# A minibinder against a Streptomyces HEAT repeat protein

The surface covered by the binder was a largely helical face of a HEAT repeat domain-containing protein from an unclassified Streptomyces, where arginines bordered a strip of aliphatic side chains. All structures and binding outcomes described here were computed, and none came from an assay.

Target sequence: MRVDDVRPLLDDPSAAVLQQATAALLPWADRVPQKLLRELLTEDRPRHQRVAAIRLLRAVGMHAQL

Starting 91-residue binder: LAEEFRSLTAPELIAELRRRAKEAKTTDEFLFVIENSHAAMRMYAKMGEAGAETVEKLSRVSTAAINRLSRYVENGGDAPIPEEDEEDLNA

Predicted complex (target, then binder):
């Protein structure tokens, strides 16, 4: 999974679009570049992007157990 | 896995990540703990049953750190340790 393919999906200003994109990415959360998750968690990002990054981090932890 | 953790035993690594999770105050510090806990989990998961206990303990540390990070980003920099996570971070 390439950073340039994922960033636009996670950088969307629409909360509804981002929530759907995040749900679709959960099975591949361990392939989302950690740099992108860090970018979504900066304090100038909208809340829905920060929440999405948290959801993805939880999914990475679940995948790491496998 | 960060270089400073590569020489630690599993109990030492768990203890150090717990300490870092308790002391974290910024998003970067929380992410450091989370990322390294997940990287270590992948390493020990490759050991199968022999690494399962270590994976479980690291998973608990990672979950506690994620919970604190979630509160941190919602509360504008205040991330108290929730009661349900105190055992995982103080053990």
């Amino acid at each position: 999974m390439r950073v340039d393919d994922v960033r636009p999906l996670l950088d969307d200003p629409s909360a509804a679009v981002l929530q759907q994109a995040t749900a679709a990415l959960l099975p591949w959360a361990d392939r989302v570049p950690q740099k992108l998750l860090r970018e979504l968690l900066t304090e100038d990002r909208p809340r829905h992007q920060r929440v999405a990054a948290i959801r993805l981090l939880r999914a990475v932890g679940m995948h790491a157990q496998l | 896995l960060a270089e400073e953790f590569r020489s630690l035993t599993a109990p030492e690594l768990i203890a150090e990540l717990r300490r870092r999770a308790k002391e974290a105050k910024t998003t970067d510090e929380f992410l450091f703990v989370i990322e390294n806990s997940h990287a270590a989990m992948r390493m020990y998961a490759k050991m199968g049953e022999a690494g399962a206990e270590t994976v479980e303990k690291l998973s608990r540390v990672s979950t506690a750190a994620i919970n604190r990070l979630s509160r941190y980003v919602e509360n504008g920099g205040d991330a108290p340790i929730p009661e349900e996570d105190e055992e995982d971070l103080n053990a």

Binder helix 2 ran from target Arg38 and Leu41 towards Ala64, while helix 3 lay across Gln65, Arg58, Ile54 and Arg47. Throughout, mutated residues belong to the binder and their contact partners to the target.

## The arginine rim and Leu57

The first variant, D28E/I66L/E74D, altered the salt bridges from Asp28 to target Arg38 and Glu74 to Arg47, along with Ile66, which rested against Leu57 and Arg58. No appreciable change in binding was predicted, and the starting design remained the current lead. Glu28 lost its bridge, while Leu66 and Asp74 kept their partners. Binder Val73 gained packing against Arg50 and Ile54, possibly offsetting the loss.

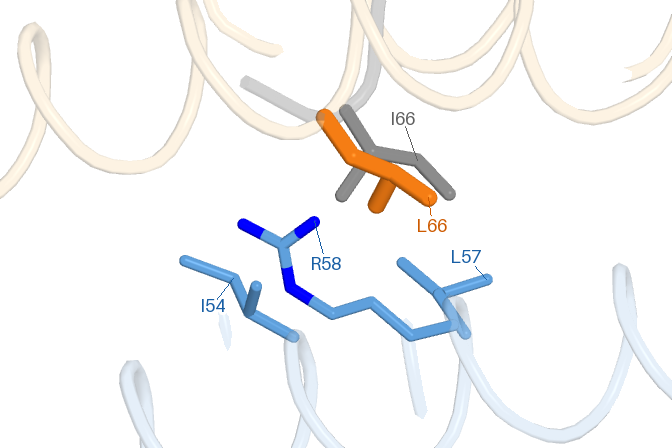
I66L beside target Ile54, Leu57 and Arg58, with the old side chain gray, the new one orange and target residues blue. In every panel, a dashed line is a polar contact in that particular model; the discussion ignores those that don't recur across predictions.

E35N/S59K replaced Glu35, which touched target Gln34 and paired with Arg38, and Ser59, which hydrogen-bonded to Gln65. With these mutations made, the modelled interaction was about as strong as in the current lead. Asn35 only grazed Gln34, and Lys59 met Gln65 without a hydrogen bond, so neither polar link seemed indispensable.

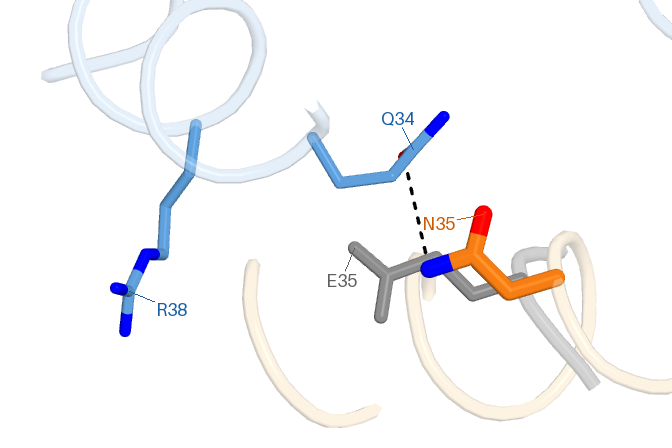
E35N with target Gln34 and Arg38.

D28E/I66L/P82K revisited the Arg38 bridge and the Leu57 contact, and replaced a loop proline with no steady partner. Predicted affinity increased, and this variant became the current lead. Binder Tyr72 gained a hydrogen bond to Glu43, and Val73 settled against Arg50 and Ile54. Neither Glu28 nor Lys82 held a contact, so a shift in the seating of helix 3 may have been responsible.

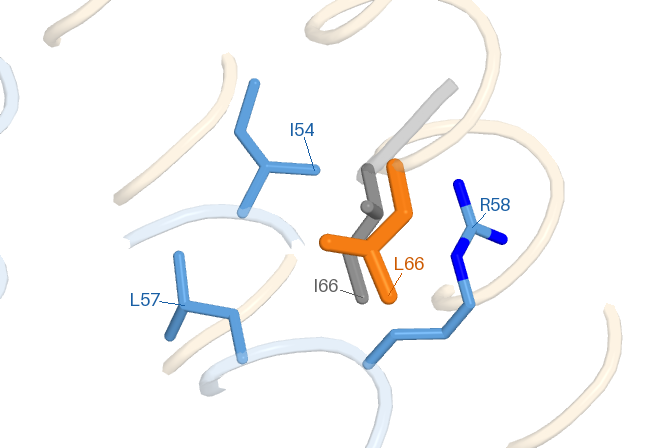
I66L among target Ile54, Leu57 and Arg58.

L66I/E74D reverted the leucine lying against target Leu57 and Arg58, and shortened Glu74, now only brushing Arg47. For predicted binding, the pair was neutral and was not retained. Asp74 formed a salt bridge with Arg47, but binder Leu69 lost Ile54. Position 66 apparently accepted either aliphatic isomer.

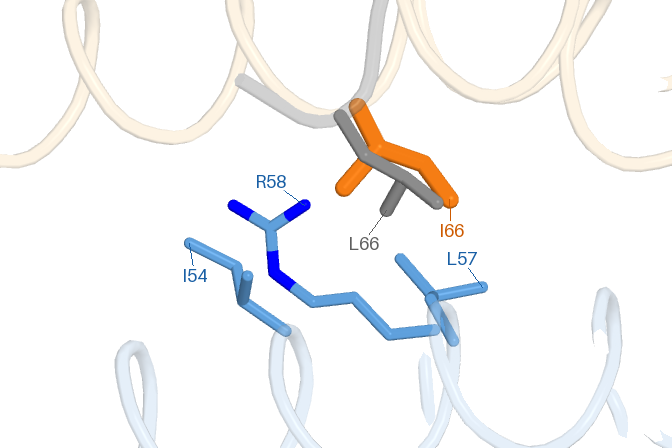
L66I near target Ile54, Leu57 and Arg58.

## Ile54 and the flanking helix 2 contacts

L66F/S70F/Y72Q changed the residues facing target Leu57 and Arg58, Ile54, and Glu43, respectively. The computed change in binding was a large decrease, and no reliable pose emerged. The phenyl rings may have crowded the interface, although the loss of Tyr72 could also have contributed.

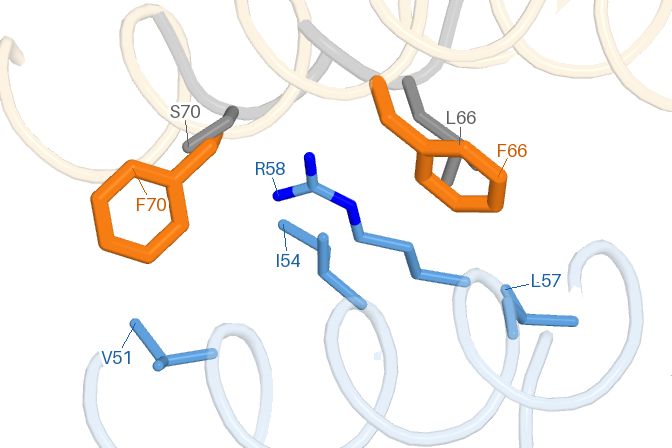
L66F and S70F with target Val51, Ile54, Leu57 and Arg58.

L31I/M41Y/Y72R altered Leu31, against target Arg38 and Leu41; Met41, against Ala64 and Gln65; and the tyrosine bonded to Glu43. Once these were made, the predicted interaction was severely undermined. Ile31 kept its partners, Tyr41 bonded to the Gly61 backbone, and Arg72 paired with Glu43. However, binder positions 41 and 55 both lost Gln65, suggesting that the new polar links did not compensate for disturbed packing.

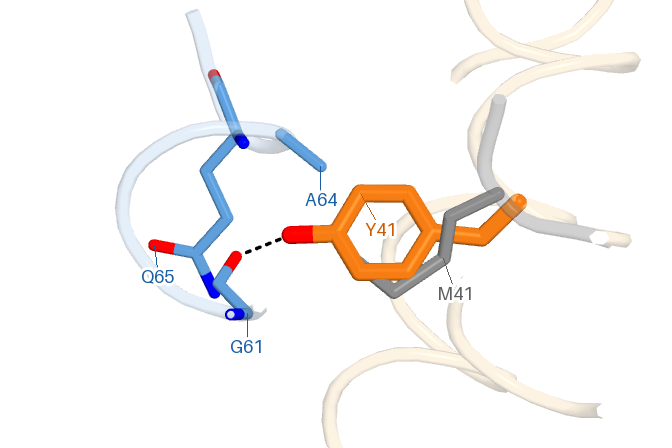
M41Y beside target Gly61, Ala64 and Gln65.

E35R/S70A reversed the charge paired with target Arg38 and trimmed the serine against Ile54. Expected affinity fell far below that of the current lead. Ala70 still touched Ile54, but Arg35 placed a positive charge beside Arg38. Since neutral asparagine had been tolerated here, repulsion was a likelier cause than the missing bridge.

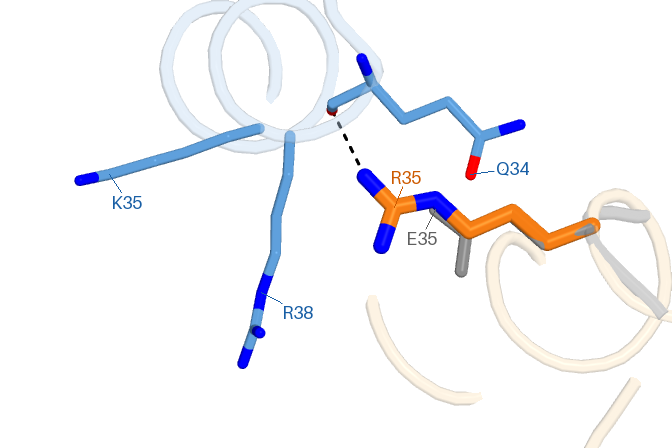
E35R with target Gln34, Lys35 and Arg38.

L69M/S70V replaced Leu69, which contacted target Leu41 and Ile54, and Ser70, also against Ile54. The pair was strongly detrimental to predicted binding, and the binder could not be placed with confidence. Both new residues were hydrophobic, so shape may have mattered more, and β-branched valine is also less suited to helices.

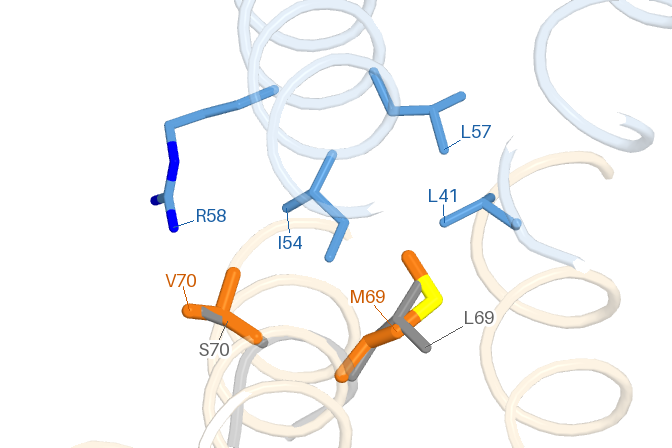
L69M and S70V near target Leu41, Ile54, Leu57 and Arg58.

K22R/S70Q/E74D combined a helix 1 position lacking target contacts with the serine against Ile54 and the glutamate skimming Arg47. An increase in binding was predicted, and all three mutations entered the current lead. Gln70 lay against Ile54, Asp74 added both a salt bridge and a backbone hydrogen bond with Arg47, and Arg22 stayed uninvolved. Glutamine's methylenes plausibly suited Ile54. Earlier variants containing E74D had been neutral, so it could not be credited alone.

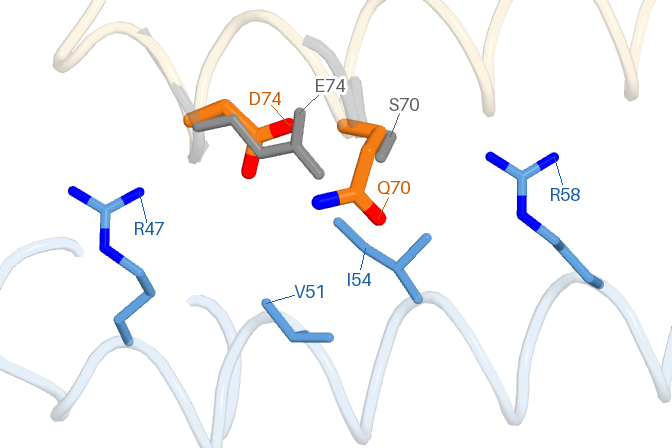
S70Q and E74D with target Arg47, Val51, Ile54 and Arg58.

E35D/L69P/Q70R changed the acid paired with target Arg38, the leucine spanning Leu41 and Ile54, and the glutamine against Ile54. These mutations greatly weakened the modelled interaction, leaving no dependable pose. Proline probably distorted helix 3, and Arg70 brought positive charge towards an arginine-rich surface.

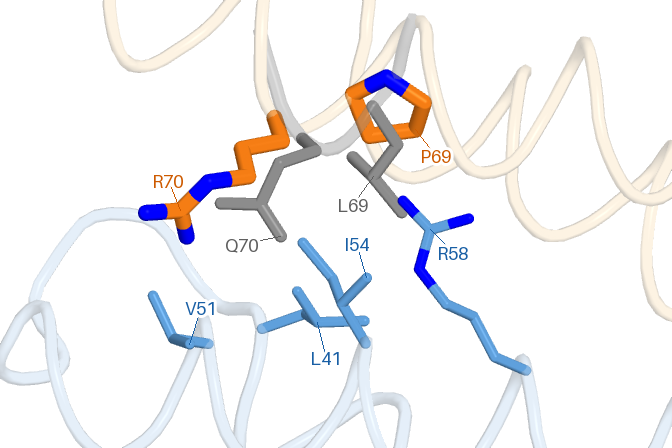
Q70R and L69P, laid onto the earlier design's pose, near target Leu41, Val51, Ile54 and Arg58.

## Helix 2 and its adjoining loop

E28L/L31F/D74P replaced Glu28, which by now bridged to target Arg38; Leu31, against Arg38 and Leu41; and Asp74, bound to Arg47. Predicted affinity dropped sharply, and the binding geometry was uncertain. Removing acids at both arginines may have sufficed, though the bulky ring and the helical proline were also suspects.

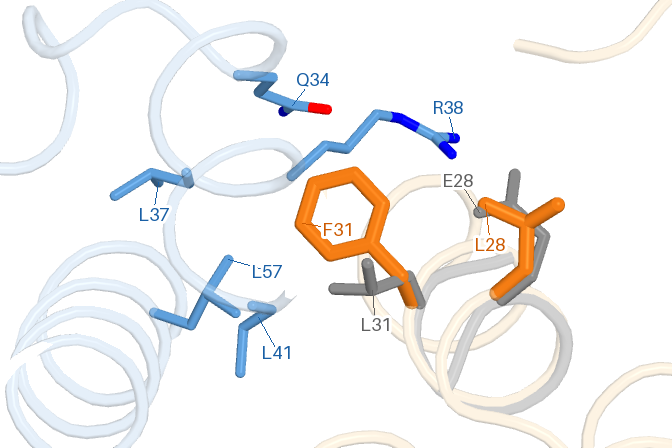
L31F and E28L, superposed on the earlier design's pose, with target Gln34, Leu37, Arg38, Leu41 and Leu57.

E28Y/E35S substituted both glutamates paired with target Arg38. In terms of computed binding, this was highly detrimental, and no convincing complex was obtained. Each bridge had been dispensable in earlier variants, so Arg38 may have needed at least one acidic partner, although tyrosine's bulk offered another explanation.

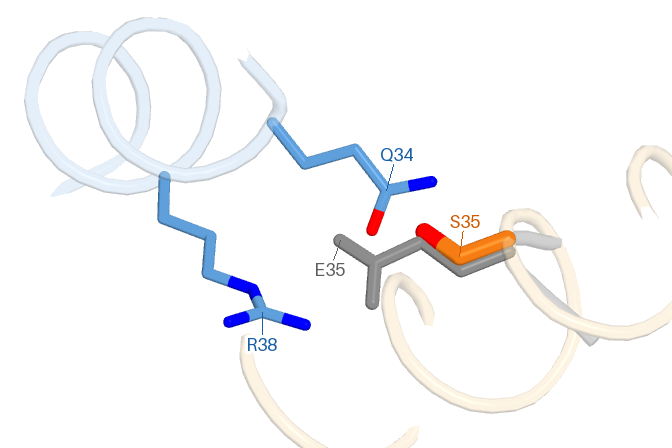
E35S beside target Gln34 and Arg38.

T27W/H38Q/R42F altered Thr27, hydrogen-bonded to target Glu43; His38, against Val60 and Gly61; and Arg42, against Ala64. The predicted change was a steep decrease in binding. Trp27 spread over Leu41, Thr42 and Glu43 without the hydrogen bond, Gln38 bonded to the Leu57 backbone, and Phe42 reached Val60, His63 and Ala64. These broader contacts did not readily explain the decline.

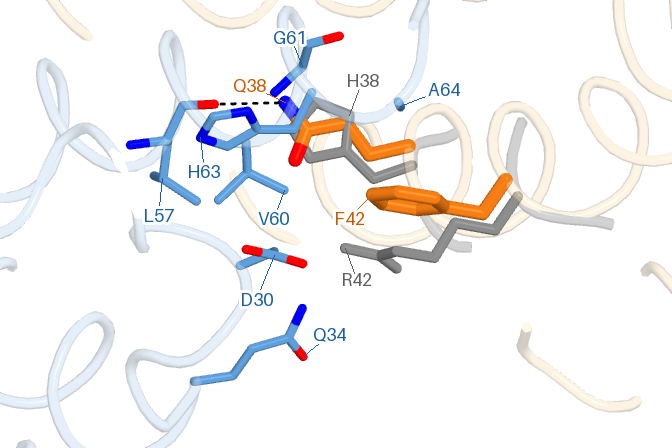
H38Q and R42F with target Leu57, Val60, Gly61, His63 and Ala64.

F5L/A45P changed two loop residues: Phe5, with no steady target contact, and Ala45, which lightly touched Ala64. Together they strengthened the modelled interaction and were carried into the current lead. Neither new residue engaged the target, but binder Lys46 gained packing against target Gln65 and Leu66. Proline may have stiffened the loop in a useful conformation, though F5L was not tested separately.

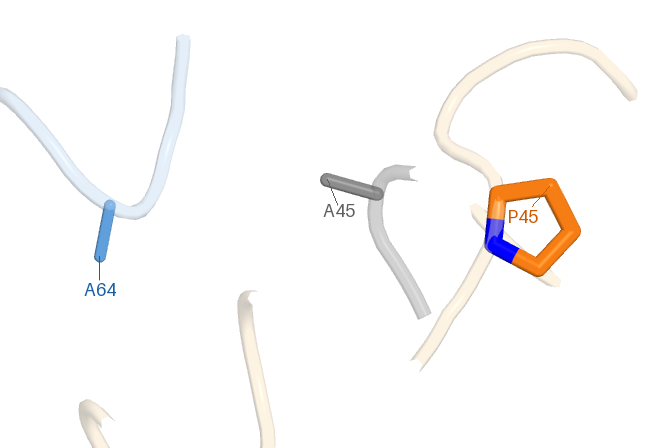
A45P near target Ala64.

## The target's C-terminus and the central strip

K46V/L66D/L69W replaced Lys46, which bonded to the target's Ala64 backbone and lay along its C-terminus, and the leucines covering Leu57 and Arg58, and Leu41 and Ile54. Expected affinity was far lower than the current lead's, with no trustworthy pose. A charge against Leu57 and an oversized indole at position 69 probably both disrupted packing.

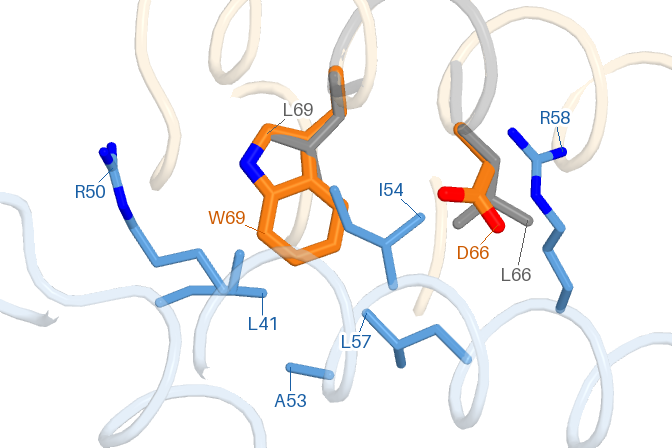
L66D and L69W, laid onto the earlier design's pose, with target Leu41, Ile54, Leu57 and Arg58.

E35D/K46N/D74E changed the lengths of the acids paired with target Arg38 and Arg47, and replaced the lysine at the target's C-terminus. The combination was detrimental to predicted binding. Asp35 kept its bridge and binder Gln70 gained a hydrogen bond to Arg58, but Asn46 lost contact and Glu74 scarcely reached Arg47. Those losses were the likely cost.

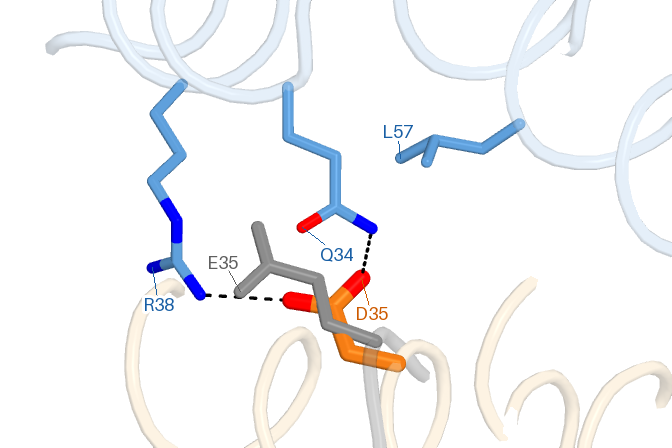
E35D with target Gln34, Arg38 and Leu57.

E3D/E87A altered glutamates in the N-terminal loop and helix 4, neither in steady contact with the target. Essentially no change in binding was computed, and the current lead stood. The replacements also made no contacts, consistent with their peripheral positions.

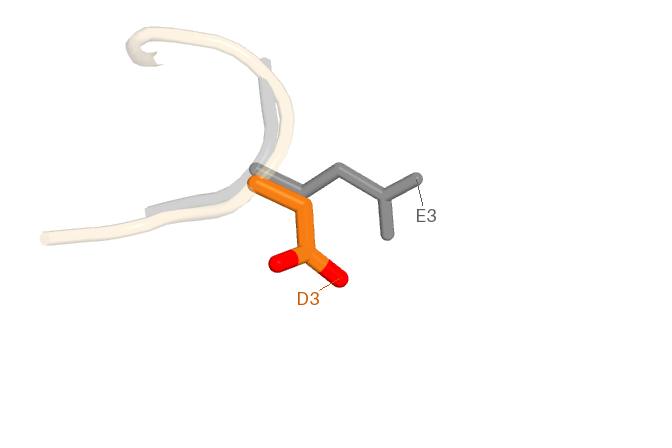
E3D, with no target residue close enough to be drawn.

L31F/H38M/L66Q replaced the residues against target Arg38 and Leu41, Val60 and Gly61, and Leu57 and Arg58. With these in place, the predicted interaction was greatly weakened and the pose was unresolved. An enlarged residue at 31 and a polar one at 66 may each have spoiled the fit.

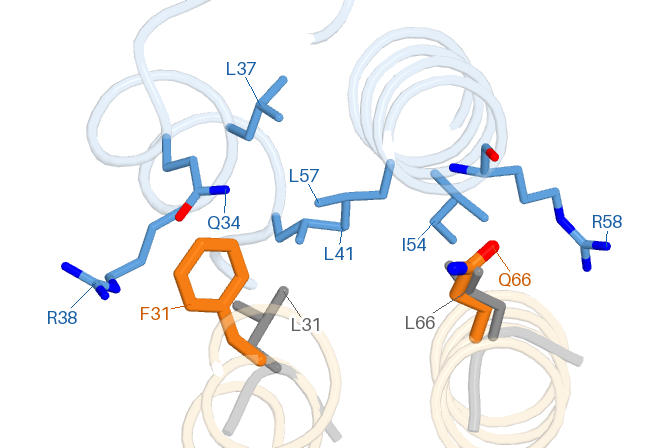
L31F and L66Q with target Arg38, Leu41, Ile54, Leu57 and Arg58.

## The interface as a whole

The best design carried F5L/K22R/D28E/A45P/I66L/S70Q/E74D/P82K. It was predicted to bind far better than the starting design, with a confidently modelled interface.

Final sequence: LAEELRSLTAPELIAELRRRAREAKTTEEFLFVIENSHAAMRMYPKMGEAGAETVEKLSRVSTAALNRLQRYVDNGGDAPIKEEDEEDLNA

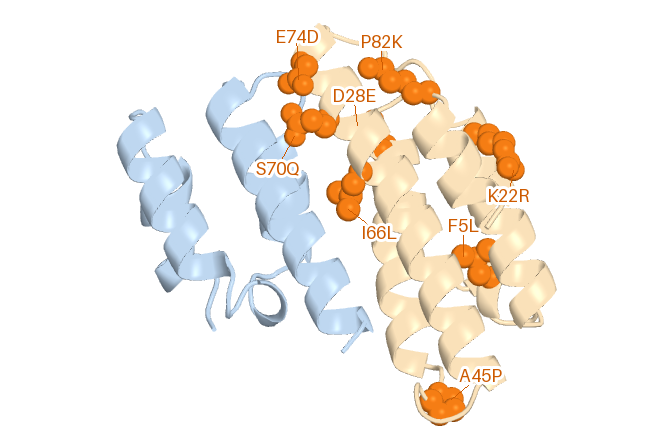
The final complex, with the target pale blue, the binder pale orange and side chains differing from the start as orange spheres.

The predictions favored medium-sized aliphatic side chains over target Leu41, Ile54 and Leu57: leucine at binder positions 31 and 69, leucine or isoleucine at 66, and valine at 73, with Gln70 alongside. At the rim, they favored an acid facing Arg38, supplied by Glu35, aspartate at 74 for Arg47, and hydrogen bonds from Thr27 and Tyr72 to Glu43 and from Asn67 to Arg58. Binder His38, Met41 and Arg42 covered the stretch from Val60 to Gln65, and Lys46, following Pro45, reached the target's C-terminus.

The predictions disfavored variants with new aromatic residues at the interface, polar residues at 66, prolines in helix 3, positive charge beside Arg38, or no acid left to meet it. Because mutations always came in combination, these preferences remained inferences about individual positions.